Target, a general stress protein from Bacillaceae: MAVIKELTTENEWNDMYRKSNEKKVYIFKHSTQCPISAEANEVYEKYVSNYTEDDAEFCLVKVIESRPVSNLIANDLEVTHHSPQLIIVEDESPSWCDTHRNITIESIKTALNEI

Starting antibody Fv: VH: QVQLQQSGPGLVKPSGTLSLTCAVSGASIFRMHSHSWVRQSPGRGLEWIGGIDIFHIIHYSPSLKSRVTMSVDQPKNQFSLHLTSVTAADTAVYYCARELQGLDYWGQGTLVTVSS VL: DIQLTQSPSSLSVSVGDRVTITCRASQAAYFDHAWYQQKPGKAPKLLLYAFDNLHSGVPSRFSGSGSGTDFTLTISSLQPEDFATYYCQHEDGLHFFGGGTKVEIK

The predicted pose of the binder on its target:
């Protein structure tokens, strides 16, 4: 059963950015003040709790509380910032992204090539 | 250094079509960026017209949707705006813009006047 | 659709004044907010994104606050280069702008 790691420092993001050369890295940008983000976070947690492989890292960044990390992710990946937002990073590049109410179990399965 | 350079005619006849192009340099328009057209007139302020989202899907303002199209020219790294059946109410300064963290890069603006 | 109402529509102020501009959304706004500065003949310039993050090169006298329906831009000590029109923006798949607040010299 996989666990979600909260990124609170730029070094933690830099480590995951480099790790994306070895594994898929999921980055969930969460707004703690937003009910839509809370709904998306529940979907993310459910997906991660059912994940049984050892080929991914699952991360969360709180976009209000950890703004420097959220900004660095957007700059490094060159992905337009949104919250809620889910990004899959492979080989230091974004391979998939979804935002707002579009974050569902089905959209995550699509990103994993379970179309 | 990302730059957005606009081109297109500044005068359009009533009932005609307004056509503008935005050329992007310093970054690919197919990276996960949003790109938009925004216009500004004295009576309406800033008004979003439409944009290409990070999934490369084009969205239009509901108020303009029946008259507007946008397109992408991948080889030229350009995106374009077409607004049909124009009237004097469409006279405005038109901007293209890129969004990474807010609309952080803007074209120079093109005044388009709709006049006979 | 979300409507953004800025207050006031214009201000007459002096250099050194504290300036407060408000933006009210017609619905609770839990998505990204931004503030823009525009001078005549120029494109808008991003000041703040994601509520209160300063864009690169923006002076620390600019700050943002708020949540839900109410958002505020503050200039702690107005400088001569700050006379401009200010716009709020809310983003929710579509983009919505406030009507603007013109900050003029008294």
């Amino acid at each position: 059963m996989a666990v979600i790691k909260e990124l609170t420092t730029e070094n933690e993001w830099n480590d995951m950015y480099r790790k994306s050369n070895e594994k898929k890295v999921y980055i969930f940008k969460h707004s703690t003040q937003c009910p839509i983000s809370a709904e998306a976070n529940e979907v993310y947690e459910k997906y991660v709790s059912n994940y049984t492989e050892d080929d991914a890292e699952f991360c969360l960044v709180k976009v209000i509380e950890s703004r420097p990390v959220s900004n660095l992710i957007a700059n490094d990946l060159e992905v337009t910032h949104h919250s809620p937002q889910l990004i899959i990073v492979e080989d230091e590049s974004p391979s998939w992204c979804d935002t707002h109410r579009n974050i569902t179990i089905e959209s995550i399965k699509t990103a994993l090539n379970e179309i | 250094q990302v730059q957005l350079q606009q081109s297109g005619p500044g005068l359009v006849k009533p009932s005609g079509t307004l056509s503008l192009t935005c050329a992007v340099s310093g970054a690919s328009i197919f990276r996960m960026h949003s790109h938009s057209w925004v216009r500004q007139s004295p009576g309406r302020g800033l008004e979003w017209i439409g944009g290409i989202d990070i999934f490369h899907i084009i969205h239009y303002s509901p108020s303009l949707k029946s008259r507007v199209t946008m397109s992408v020219d991948q080889p030229k790294n350009q995106f374009s705006l077409h607004l049909t059946s124009v009237t004097a109410a469409d006279t405005a300064v038109y901007y293209c813009a890129r969004e990474l963290q807010g609309l952080d890069y803007w074209g120079q603006g093109t005044l388009v006047t709709v006049s006979s | 659709d979300i409507q953004l109402t800025q207050s006031p529509s214009s201000l007459s102020v002096s250099v050194g004044d504290r300036v407060t501009i408000t933006c009210r959304a017609s619905q609770a706004a839990y998505f990204d907010h931004a503030w823009y500065q525009q001078k005549p003949g120029k494109a808008p310039k991003l000041l703040l994104y994601a509520f209160d993050n300063l864009h690169s090169g923006v002076p620390s006298r600019f700050s943002g606050s708020g949540s839900g329906t109410d958002f505020t831009l503050t200039i702690s000590s107005l400088q001569p280069e700050d006379f401009a029109t200010y716009y709020c923006q809310h983003e929710d798949g579509l983009h919505f702008f406030g009507g603007g607040t013109k900050v003029e010299i008294k």

The site covered helical residues around Pro35 and from Arg67 to Asn75, a loop from Glu78 to Pro84, and a strand from Pro94 to Asp98 leading to His100 and Arg101. Numbering is sequential along each chain. Antibody residues are marked VH or VL, and unmarked residues belong to the target.

All structures and binding effects here were computed, and none is an experimental result. Each round was compared with the reference, the best design up to that point. The first reference was the starting Fv, which had no reliable modelled pose.

## Round 1: VL position 49

VL Tyr49Asn gave a predicted gain in affinity and became the reference. The Fv now adopted a defined pose, in which this framework residue only grazed His81. With so little contact, removing the bulky ring probably mattered more than anything the asparagine added.

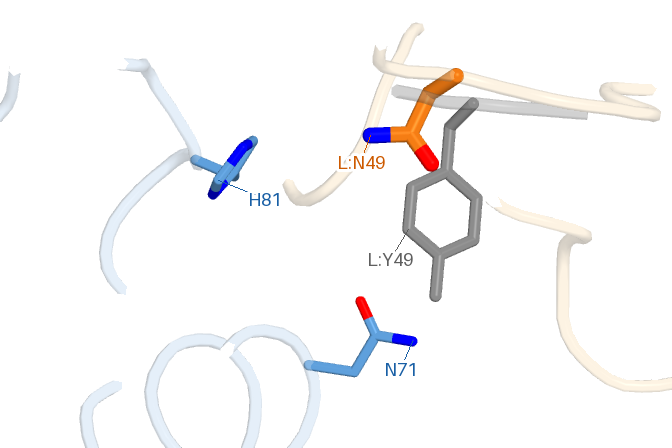
VL Tyr49Asn near target Asn71 and His81, with the old side chain in gray, the new one in orange and target residues in blue. These views use one predicted model apiece and draw its polar contacts as dashes; the text follows the consensus of the predictions, so the two can differ.

## Round 2: VL position 52

VL Asp52Phe was expected to reduce affinity and was dropped. The aspartate, in CDR-L2, had formed a salt bridge with Arg67, whereas phenylalanine found no lasting partner. New hydrogen bonds from VH Gln101 to the Asn71 backbone and from VL Asp32 to His81 apparently could not make up for the lost charge pair.

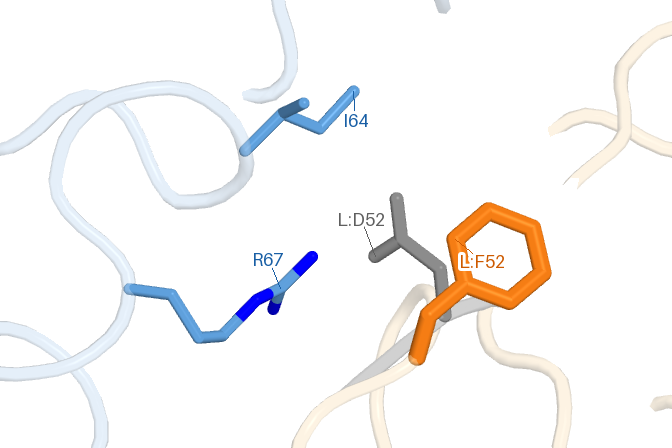
VL Asp52Phe with target Ile64 and Arg67.

## Round 3: VH 33 and VL 52

VH His33Tyr/VL Asp52Trp produced a predicted loss, so the reference stood. In CDR-H1, tyrosine lay against Glu78 and Thr80 but lacked the histidine's hydrogen bond to the Glu78 backbone. The tryptophan merely brushed Gln33 and Ile64, giving up the Arg67 salt bridge, and the backbone hydrogen bond from VL Ala50 to Arg67 also disappeared. Either edit could have been responsible.

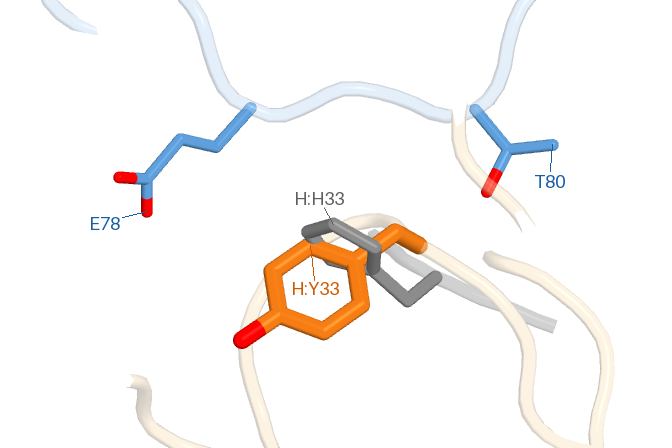
VH His33Tyr with target Glu78 and Thr80.

## Round 4: VL position 31

VL Phe31Leu was predicted to diminish binding and was not kept. The CDR-L1 phenylalanine had rested on Cys34, Ile36 and His100. Leucine retained His100 and reached His82 but left the other two, while neighboring VL Tyr30 came away from Pro35. A broad aromatic ring seemed to cover this hydrophobic patch better.

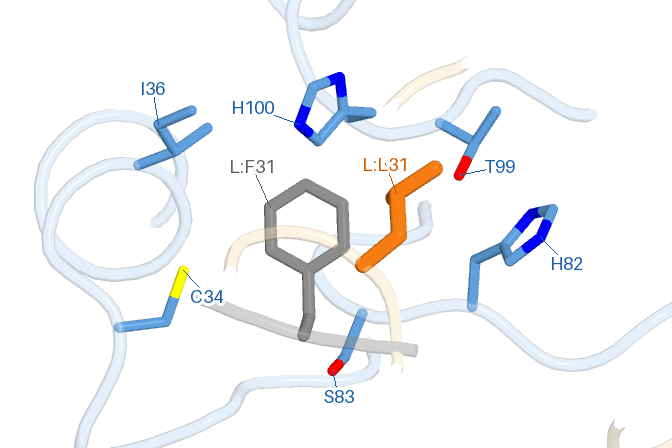
VL Phe31Leu with target Cys34, Ile36, His82 and His100.

## Round 5: VL position 49

VL Asn49Ser left predicted affinity essentially unchanged, and asparagine stayed. Serine made no steady contact, suggesting that the faint touch on His81 had contributed little and that either small polar residue would fit.

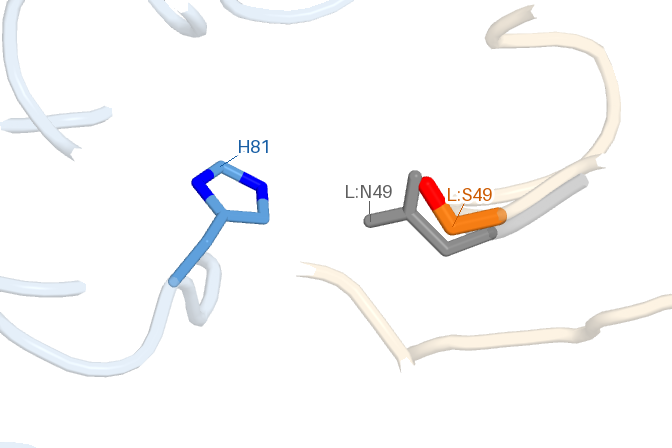
VL Asn49Ser beside target His81.

## Round 6: VH 99 and VL 32

VH Glu99Thr/VL Asp32Asn brought a large predicted loss and was discarded. VH Glu99, in CDR-H3, had packed against Thr80 and hydrogen-bonded to it through its own backbone, while VL Asp32 had hydrogen-bonded to His82. With both acids neutralized, no dependable pose remained, and the two effects could not be separated.

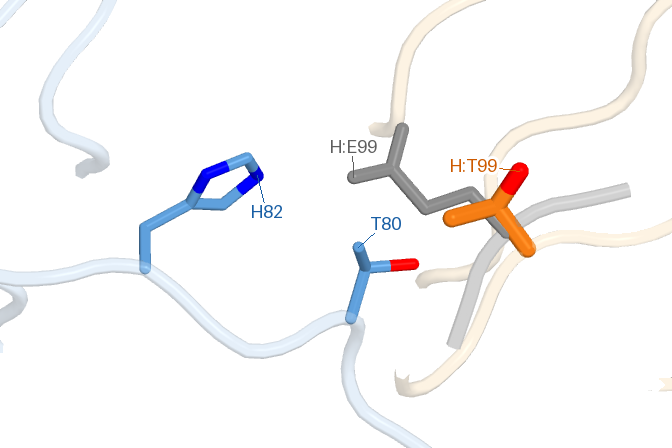
VH Glu99Thr with target Thr80 and His82.

## Round 7: VH position 33

VH His33Gln was expected to enhance affinity greatly and became the new reference. Glutamine preserved the hydrogen bond to the Glu78 backbone and the packing on that residue, and it also reached Val79. A flexible amide may have followed this loop better than a rigid ring. The contacts explained the size of the gain only partly, since VH Met32 lost its backbone hydrogen bond to Thr80 and its contact with Cys97.

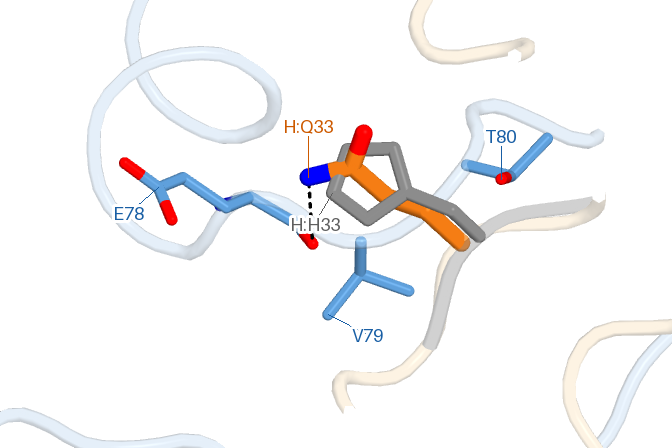
VH His33Gln with target Glu78, Val79 and Thr80.

## Round 8: VH 33 and 100

For VH Gln33Leu/Leu100Ile, the result was a predicted loss, and neither edit was kept. VH Leu33 still covered Glu78 and Val79, but its side chain could not hydrogen-bond. VH Leu100 had spanned Ala74, Asn75, Glu78 and Val79. Isoleucine, which branches closer to the backbone, held only Ala74 among these, although the main-chain hydrogen bond with His81 survived. Both changes plausibly contributed.

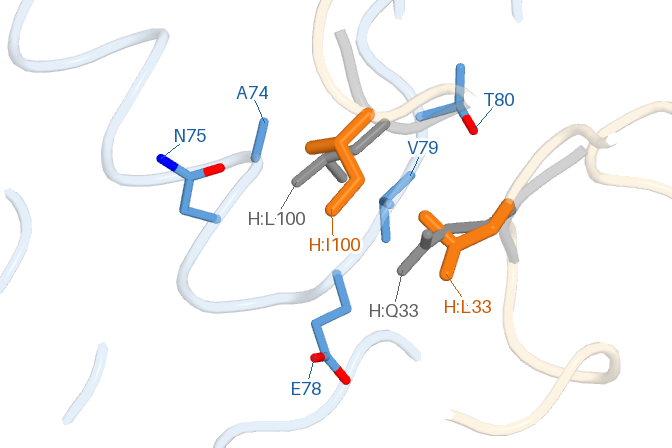
VH Gln33Leu/Leu100Ile with target Ala74, Asn75, Glu78 and Val79.

## Round 9: VH 99 and VL 32

VH Glu99Gln/VL Asp32Arg was predicted to diminish binding sharply and was set aside. VH Gln99 kept the Thr80 contacts, and VL Arg32 traded the His82 hydrogen bond for bonds to His100 and the Ser83 backbone. Nearby, VL Phe31 shifted from Ile36 and Pro84 toward Ser31 and Ile64. As in round 6, both acids had been removed, hinting that this histidine-rich surface preferred negative charge at one or both positions.

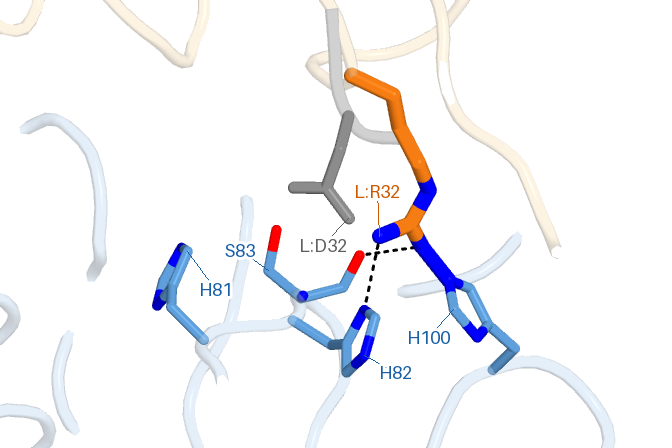
VL Asp32Arg with target His81, His82, Ser83 and His100.

## Round 10: VH 100 and VL 92

VH Leu100Ile/VL Asp92Thr was expected to reduce affinity, leaving the reference in place. Isoleucine again covered less of the target, missing Asn75 and Val79. In CDR-L3, threonine gave up the aspartate's salt bridge with Arg101 and gained no steady contact. The hydrogen bond from VL Asp32 to His82 was also lost. Neither edit was tested alone.

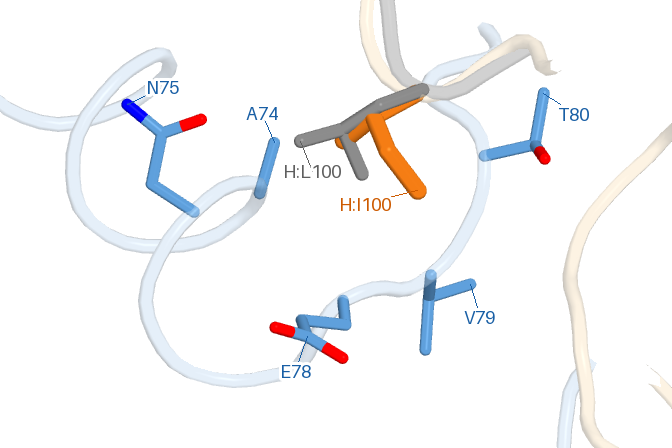
VH Leu100Ile with target Ala74, Asn75, Glu78 and Val79.

## Round 11: VH position 57

VH Ile57Arg made no appreciable difference to predicted binding and was not adopted. Neither side chain at this CDR-H2 position engaged the target consistently, which probably explained why so large a chemical change was tolerated.

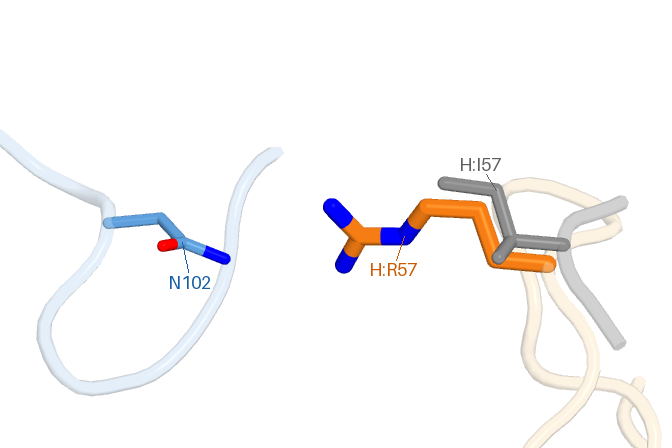
VH Ile57Arg near target Asn102.

## Round 12: VH 54 and 55

VH Ile54Val/Phe55Arg was predicted to boost binding, and both CDR-H2 edits were carried forward. Valine maintained the packing on Thr80. The phenylalanine had lain against Cys97 and Asp98, whereas arginine formed a salt bridge with Asp98. Giving that carboxylate a positive partner was a plausible explanation, though the valine may also have helped.

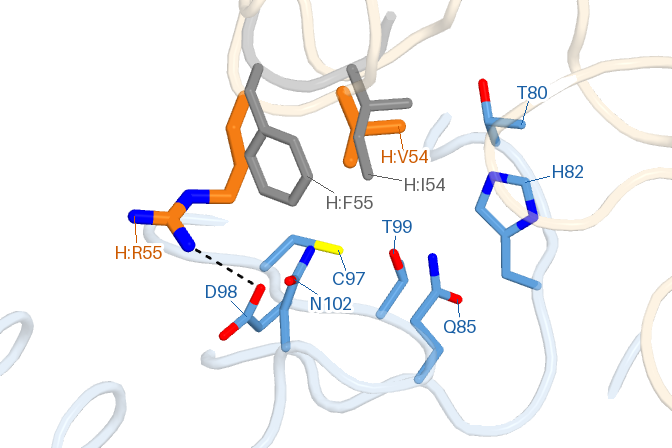
VH Ile54Val/Phe55Arg with target Thr80, Cys97 and Asp98.

## Round 13: VL position 53

A large predicted loss followed VL Asn53Ser, which was rejected. The CDR-L2 asparagine had packed on Arg67 and hydrogen-bonded to Asn71. Serine kept only the packing, presumably being too short for the bond. Farther away, the salt bridge from VL Asp92 to Arg101 and the contact of VH Gln33 with Val79 vanished, suggesting that VL Asn53 helped position the whole Fv.

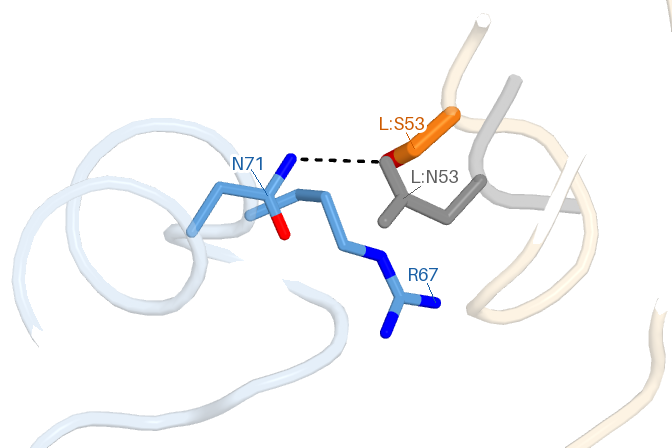
VL Asn53Ser with target Arg67 and Asn71.

## Round 14: VL position 49

VL Asn49Tyr, a return to the starting residue, was expected to reduce affinity substantially, so asparagine remained. The ring packed on Asn71 and new contacts appeared elsewhere, including a hydrogen bond from VH Gln101 to Asn75, while VH Gln33 lost Val79. These contacts did not readily explain the loss. Together with rounds 1 and 5, the result suggested that bulk here disturbed the fit.

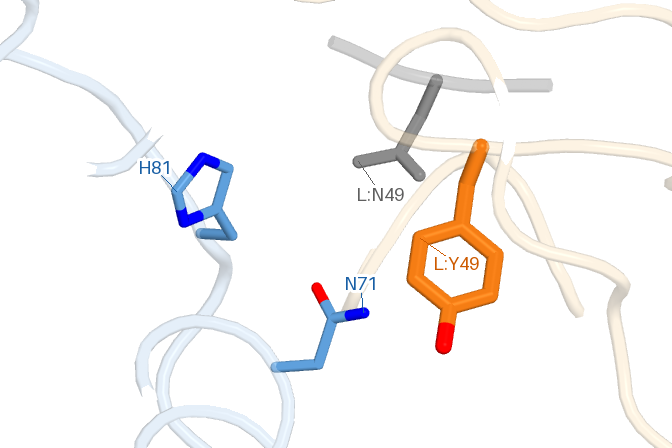
VL Asn49Tyr with target Asn71 and His81.

## Round 15: VH 55 and VL 32

VH Arg55Lys/VL Asp32Glu yielded a predicted gain and became the reference. Lysine preserved the Asp98 salt bridge. The longer glutamate packed on His82 and hydrogen-bonded to His100 and the Ser83 backbone, while VL Glu91 took over hydrogen bonding to His82. VH Val54 moved from Thr80 to Cys97, which VH Met32 also contacted.

VL Arg32 had reached the same hydrogen-bond partners in round 9, so reach combined with negative charge may have mattered. Both rounds included a second edit, however, leaving this uncertain.

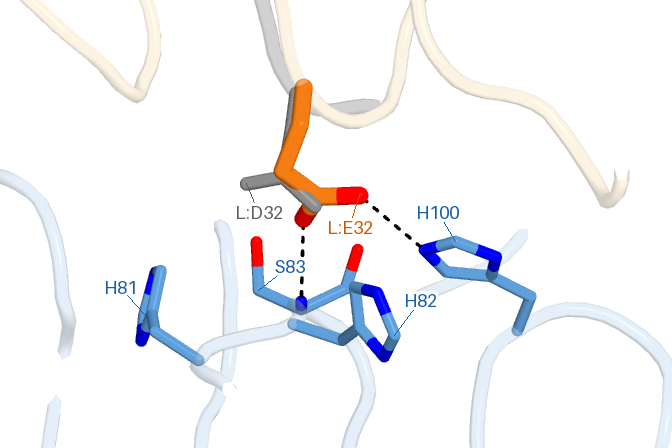
VL Asp32Glu with target His81, His82, Ser83 and His100.

## Round 16: VL 31 and 52

VL Phe31Pro/Asp52Ala was predicted to diminish binding severely and was not retained. The phenylalanine had by now been packing on Cys34, Ile36, Pro84, His100 and Arg101, whereas proline only skimmed Ser31, Cys34 and Ser83. Alanine abolished the Arg67 salt bridge, and the one between VL Asp92 and Arg101 also broke. Rounds 2 and 4 suggested that both edits were costly.

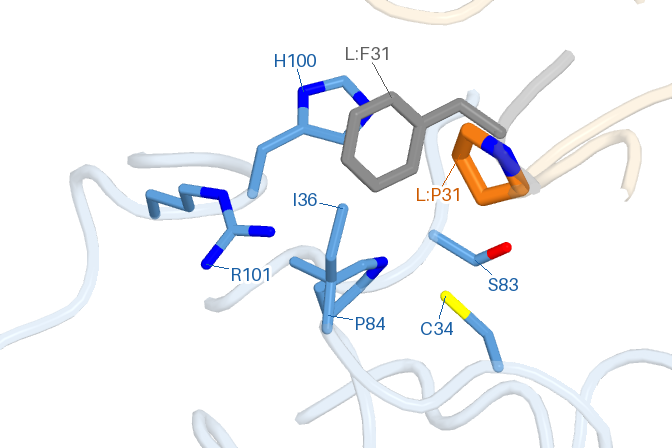
VL Phe31Pro with target Cys34, Ile36, Pro84, His100 and Arg101.

## The final design

The best design came from round 15: VH: QVQLQQSGPGLVKPSGTLSLTCAVSGASIFRMQSHSWVRQSPGRGLEWIGGIDVKHIIHYSPSLKSRVTMSVDQPKNQFSLHLTSVTAADTAVYYCARELQGLDYWGQGTLVTVSS VL: DIQLTQSPSSLSVSVGDRVTITCRASQAAYFEHAWYQQKPGKAPKLLLNAFDNLHSGVPSRFSGSGSGTDFTLTISSLQPEDFATYYCQHEDGLHFFGGGTKVEIK

It carried VH His33Gln/Ile54Val/Phe55Lys and VL Asp32Glu/Tyr49Asn, giving a confidently modelled interface and a large predicted gain over the start.

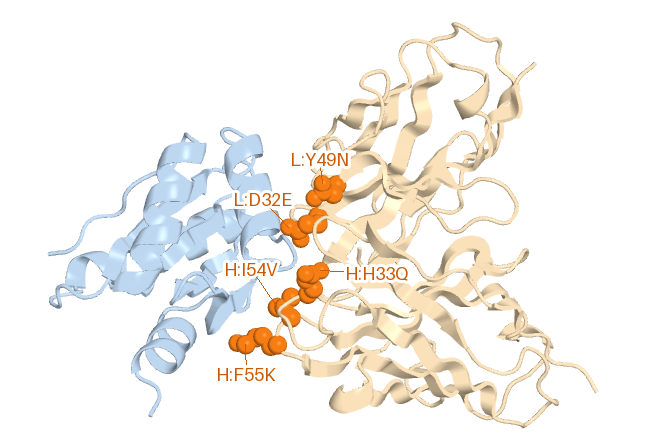
The final complex, with the target in pale blue, the Fv in pale orange and side chains that differ from the start as orange spheres.

Along the target's central loop, the predictions favored glutamine at VH 33 to bond with the Glu78 backbone and cover Val79, and leucine at VH 100 for broad packing. VH Met32, never varied, lay across Val79 and the Pro94 to Cys97 strand. On the VL side, they favored an aromatic ring at position 31 over Cys34 and Ile36, and asparagine at 53 to reach Asn71.

The preferred charges complemented the target: aspartate at VL 52 for Arg67 and, on evidence from paired edits only, aspartate at VL 92 for Arg101, lysine or arginine at VH 55 for Asp98, and glutamate at VL 32 near His82 and His100. The predictions argued against tyrosine at VL 49, where a small polar residue sufficed, against shortening VL Phe31 or Asn53, against replacing VL Asp52 with a hydrophobic residue, and against removing the acids at VH 99 and VL 32 together.